Student: The target is UPF0102 protein FHR99_001325, from Gammaproteobacteria: MRRKATAANRTQFGNFVEEQTCRWLTQQGVHILERNFRCRSGEIDIIGRHRGFLVFIEVRFRRSNRYGGAAASVDARKQLKLAKAAQFFLLRHRALQNAACRFDVIAVSGKNVQPGSDQLEFDWHRAAFSLDDISHAF

The starting design is an 84-residue minibinder: MDYEERLDEKFEKVKEAFKKGDKEELKKAIRDFLAVVEEIYDTESDIDTSVLEEKLDYVLDLLIKYFGFFNFKEFKEFLRELRE

Predicted complex (target, then binder):
């Protein structure tokens, strides 16, 4: 099923999920600064401010959690890409360089999700991992 | 002064220092390059951001691989020292 979806269909669905996630985060008190931040070495889905933190947020969509323990986890390679993208973002944004940073994961789930639907379920994992302890074994 | 020319000049010094294998010269060259990047973002320059981002990504790779700035705390401390 997933491998048969066209690139356009997955992009439209991903944009919908991210938009709904941003709306939900705003309701939770997050001030959204930037979406879909990209650099050559990585990308960050959502960047915002929450309770004095500069927060780098990864959005994960799950139709079915067949590997439950991995639902909220971000593997080491993805964590490294997030770290590089966050470092790149800070190099560009002098005013934010002294901010306390946090790395969150939003696990989003739902079946048969349609635009305009409120059937998405959000599981917010604040400080899901620390990039201070990640080894750059390249 | 053209910020692109200054950026290119500092970037070439980074590449030269890397080829020499002089760790202290490379550190100084990277610091000088990042000072220009900071100035560009502070002045809202018209520079083509794609070229700036390509050069910046190269330098970030050097910081991680050559100096061992592999944790986020050390990276932020280096940025703070750059401002001094």

How does it sit?

Tutor: All structures and outcomes here are model predictions, so experiments might show something different. The binder's second, third and fourth helices gather around the target helix carrying Phe88 and Leu91. Acidic binder residues pair with target Lys84, Arg92 and Arg94, while binder Phe72 occupies a hydrophobic pocket.

Student: Binder Leu56, in helix 3, rests on target Phe88 and Leu91. What does L56F do to affinity?

Tutor: Nothing meaningful; predicted affinity holds steady. The ring keeps both partners, and nearby packing gains and losses may cancel. The starting sequence remains the working design.

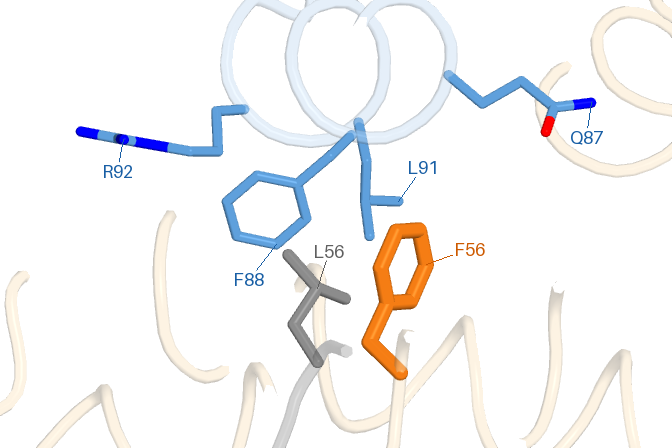
L56F beside target Phe88 and Leu91, with the old side chain gray, the new one orange and target residues blue. In every panel, a dashed line is a polar contact in that particular model; the description keeps to bonds found in a majority of the models.

Student: Also in helix 3, Ile64 touches target Lys84. Is binding enhanced by I64F together with L56A?

Tutor: No, essentially unaltered in the prediction. Phe64 adds target Leu80 and Phe138, while Ala56 loses Leu91, possibly an even trade.

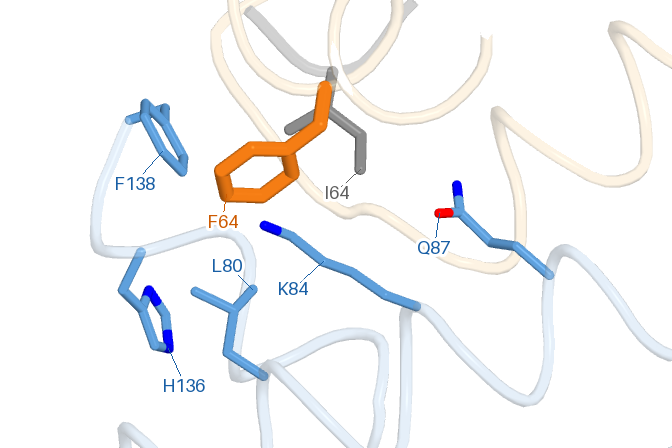
I64F with target Leu80, Lys84 and Phe138.

Student: Binder Glu38, in helix 2, pairs with target Arg94. Glu53, in helix 3, pairs with target Arg92 and touches Phe88. Tell me what E38R with E53N does to affinity.

Tutor: Lowers predicted affinity, and leaves the pose uncertain. Removing two acids and adding a positive charge probably suits these arginines poorly, though the edits' effects can't be separated.

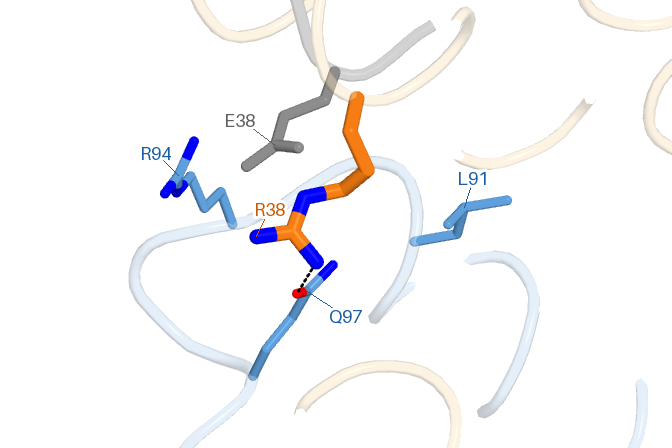
E38R with target Leu91, Arg94 and Gln97.

Student: Phe72, in binder helix 4, sits among target Ala86, Gln87, Leu90, Cys101, Phe103 and Leu131. What does F72W do to affinity?

Tutor: Raises it, as modelled. Tryptophan keeps most of those neighbours and reaches target Phe56, so its larger ring likely fills the pocket better. F72W enters the working design.

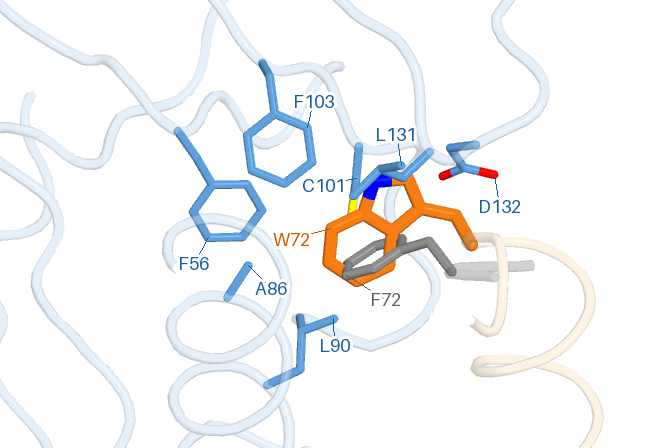
F72W with target Phe56, Leu90, Phe103 and Leu131.

Student: Binder Leu34, in helix 2, grazes target Leu91, and Ser50, in helix 3, grazes target Arg40. Is binding enhanced by L34T with S50L?

Tutor: No, predicted binding is diminished. Thr34 rests against Leu91, and Leu50 finds no lasting partner. These contacts don't explain the decline.

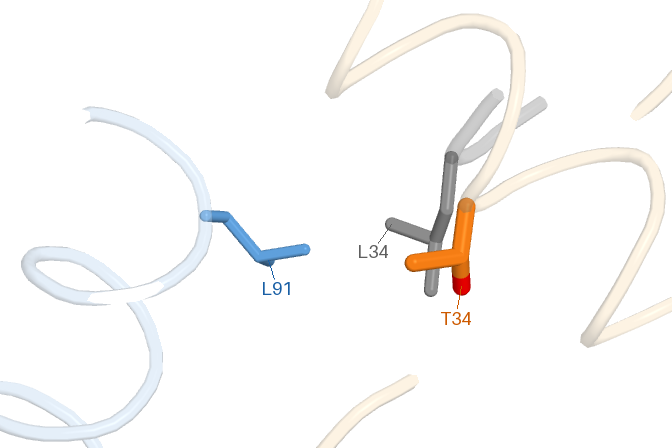
L34T with target Leu91.

Student: Leu60, in binder helix 3, lies against target Phe88, while binder loop residue Phe69 has no stable contact. Tell me what L60D with F69Y does to affinity.

Tutor: Lowers it sharply in the prediction, with no reliable placement. Burying a charge against an aromatic ring is the likely cost, although L60D isn't tested alone.

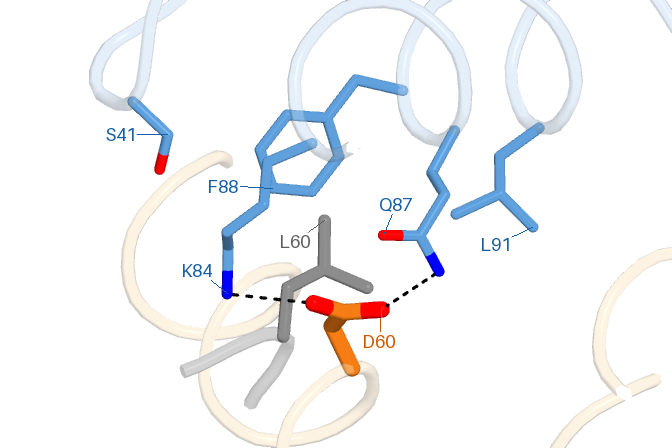
L60D with target Lys84, Gln87, Phe88 and Leu91.

Student: Asp61, in helix 3, forms a salt bridge with target Lys84. What does D61N do?

Tutor: Nothing meaningful to computed affinity. Asparagine hydrogen-bonds to the same lysine, suggesting that a neutral polar group suffices. The working design keeps Asp61.

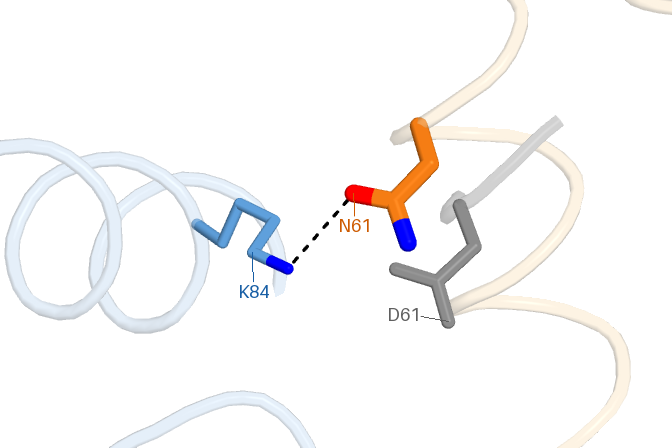
D61N with target Lys84.

Student: In the same helix, Glu54 brushes target Arg40. Is binding enhanced by E54F combined with D61P?

Tutor: No, predicted binding is greatly diminished, and no clear pose emerges. Proline may disrupt the helix as well as forfeit the Lys84 interaction, but E54F could contribute.

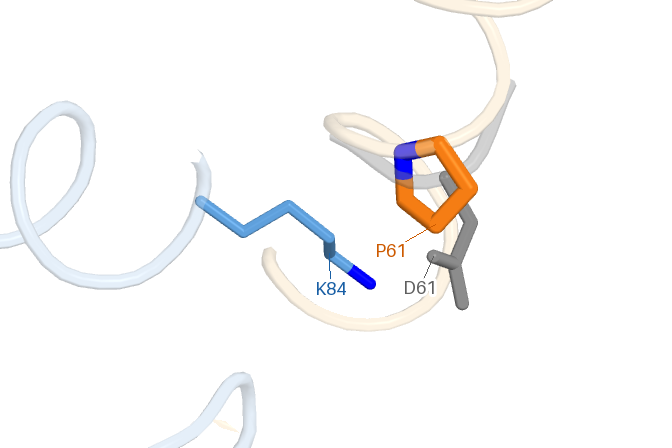
D61P with target Lys84, the variant laid onto the earlier design's pose.

Student: Binder Ile64 now touches target Leu80 and Lys84, and binder loop residue Phe70 skims target Leu131. Tell me what I64R and F70Y, together with E54R, do to affinity.

Tutor: They leave predicted affinity about unchanged, and aren't kept. Arg64 retains Lys84 and hydrogen-bonds to target Gln87, Tyr70 lightly meets the target's Ile134 to His136 loop, and Arg54 lacks a steady partner. Contacts lost along binder helix 2 may offset any gain.

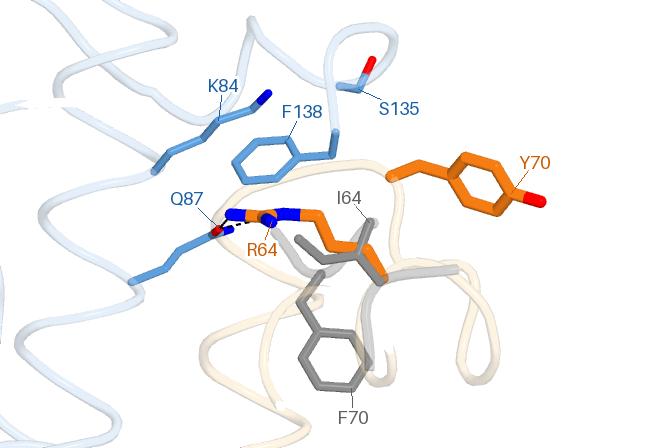
I64R and F70Y with target Lys84, Gln87, Ser135 and Phe138, the old binder laid onto the new pose.

Student: Binder Glu53 currently leans on target Phe88. What does E53L alone do to affinity?

Tutor: Lowers it, by prediction, and the pose becomes doubtful. Leucine might seem suited to an aromatic neighbour, but target Arg92, this glutamate's partner in the starting design, may make the negative charge valuable.

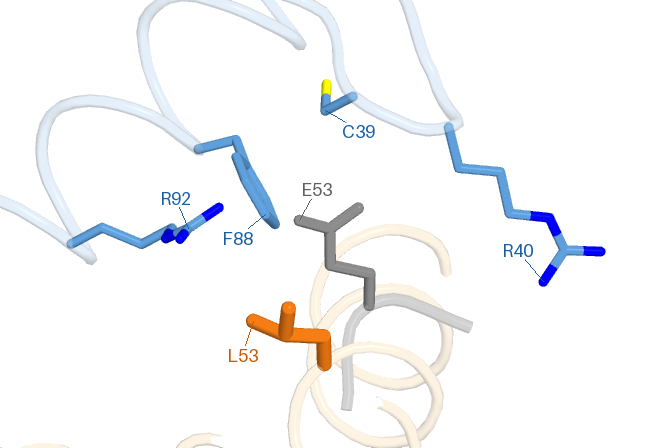
E53L with target Arg40, Phe88 and Arg92.

Student: In binder helix 2, Tyr41 touches target Leu91 and Arg92, and Asp42 pairs with target Arg94. Lys73, in helix 4, has no consistent contact. Is binding enhanced by the Y41A, D42E, K73S variant?

Tutor: No, modelled binding is diminished, without a dependable pose. Losing the tyrosine's broad packing surface is plausible as a cause, but no edit is isolated.

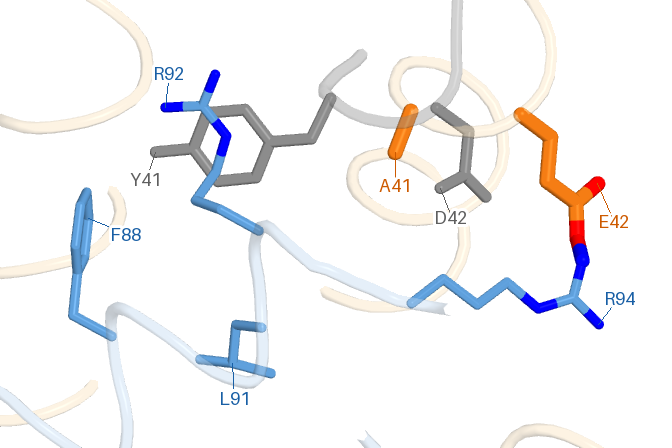
Y41A and D42E with target Leu91, Arg92 and Arg94.

Student: Return to binder Glu53, against target Phe88, and the unengaged Lys73. Tell me what E53Q with K73H does to affinity.

Tutor: Lowers expected affinity greatly, leaving the placement unresolved. Glutamine keeps glutamate's shape without its charge, which again suggests the acid matters, though His73 may share the blame.

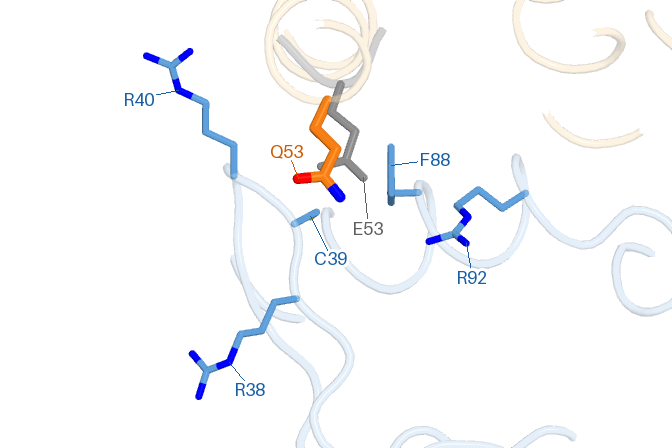
E53Q with target Arg40, Phe88 and Arg92.

Student: Asp57, in binder helix 3, touches target Arg40, hydrogen-bonds to Ser41 and pairs with Lys84. Binder Ile64 meets target Leu80 and Lys84, and binder Phe69 remains unengaged. What do D57E, I64L and F69G do to affinity?

Tutor: Raise it greatly, as predicted. The pose shifts. Glu57 gives up Lys84 but keeps Ser41, hydrogen-bonds to Arg40's backbone and reaches target Phe88. Leu64 meets target Phe138, and Gly69 grazes the target's His136 to Phe138 stretch. A longer acid and a more flexible loop may let the binder settle better, but the credit belongs to the set. All three join the working design.

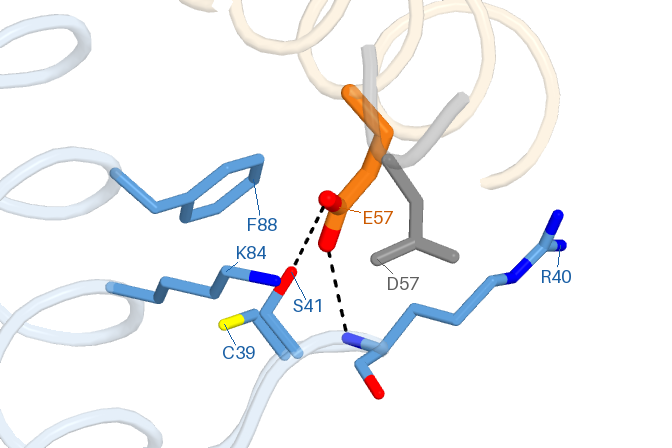
D57E with target Arg40, Ser41, Lys84 and Phe88.

Student: Binder Phe70 now contacts target Leu80, Ala83, Gln87 and Ile134, and bonds backbone to backbone with His136. Arg83, in binder helix 4, hydrogen-bonds to target Arg94's backbone. Is binding enhanced by F70Q with R83N?

Tutor: Yes, enhanced in the prediction. Gln70 keeps Leu80 and His136, adding a hydrogen bond to Gln87 and a backbone one to target Ser135. Asn83 hydrogen-bonds to target Gln97. The new bonds may help, as may removing positive charge near Arg94. Both edits are carried forward.

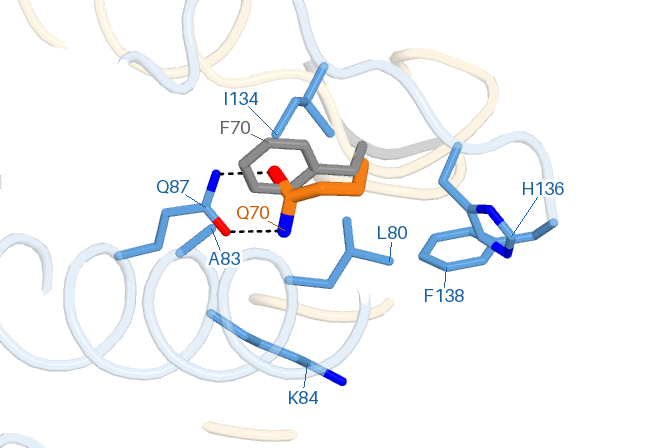
F70Q with target Leu80, Gln87 and His136.

Student: Binder Leu60 now nestles among target Lys84, Gln87, Phe88 and Leu91, while binder Gln70 makes those bonds and Trp72 fills the pocket. Tell me what L60T, Q70L and W72V do to affinity.

Tutor: Lower it steeply, as computed. Thr60 loses Lys84 and Phe88, and Leu70 trades hydrogen bonds for packing. Val72 keeps only Leu131 in the pocket, while gaining a backbone bond to target Asp132. An underfilled pocket is probably part of the cost.

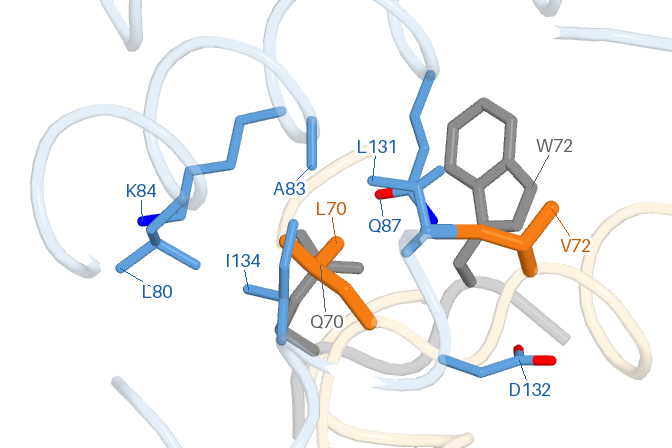
Q70L and W72V with target Leu80, Ala83, Leu131 and Asp132.

Student: Binder Leu34 now rests on target Leu91. What does L34F do to affinity?

Tutor: Lowers predicted affinity substantially. Phe34 makes no lasting target contact, and binder Leu56, Leu60 and Gln70 each lose some packing. The bulky ring may disturb how the helices seat.

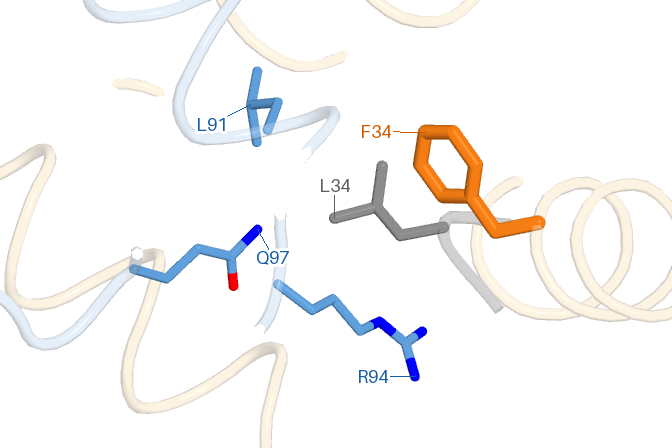
L34F with target Leu91, Arg94 and Gln97.

Student: Which design comes out best overall?

Tutor: The one carrying D57E, I64L, F69G, F70Q, F72W and R83N, predicted to bind far better than the start: MDYEERLDEKFEKVKEAFKKGDKEELKKAIRDFLAVVEEIYDTESDIDTSVLEEKLEYVLDLLLKYFGGQNWKEFKEFLRELNE

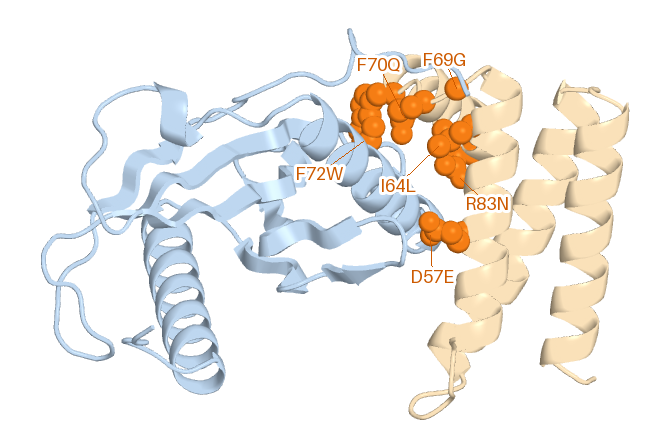
The final complex, with the target pale blue, the binder pale orange and side chains that differ from the start as orange spheres.

Student: So what does this target want from a binder?

Tutor: The predictions favor tryptophan at binder position 72, in the pocket lined by target Leu90, Phe103 and Leu131. They favor hydrophobic cover for target Phe88 and Leu91, with leucine at binder positions 34 and 60, while 56 is more tolerant.

Around that core, they favor acids facing the target's basic residues, especially Glu53 and probably Glu38, although position 61 accepts asparagine. Binder Glu57, Leu64 and Gly69 are favored as a set, and the hydrogen-bonding Gln70 and Asn83 as a pair.

They argue directly against phenylalanine at 34 and leucine at 53. Less certainly, because these edits come in combinations, they discourage charge at 60, proline at 61, arginine at 38, and shrinking binder Tyr41 or Trp72.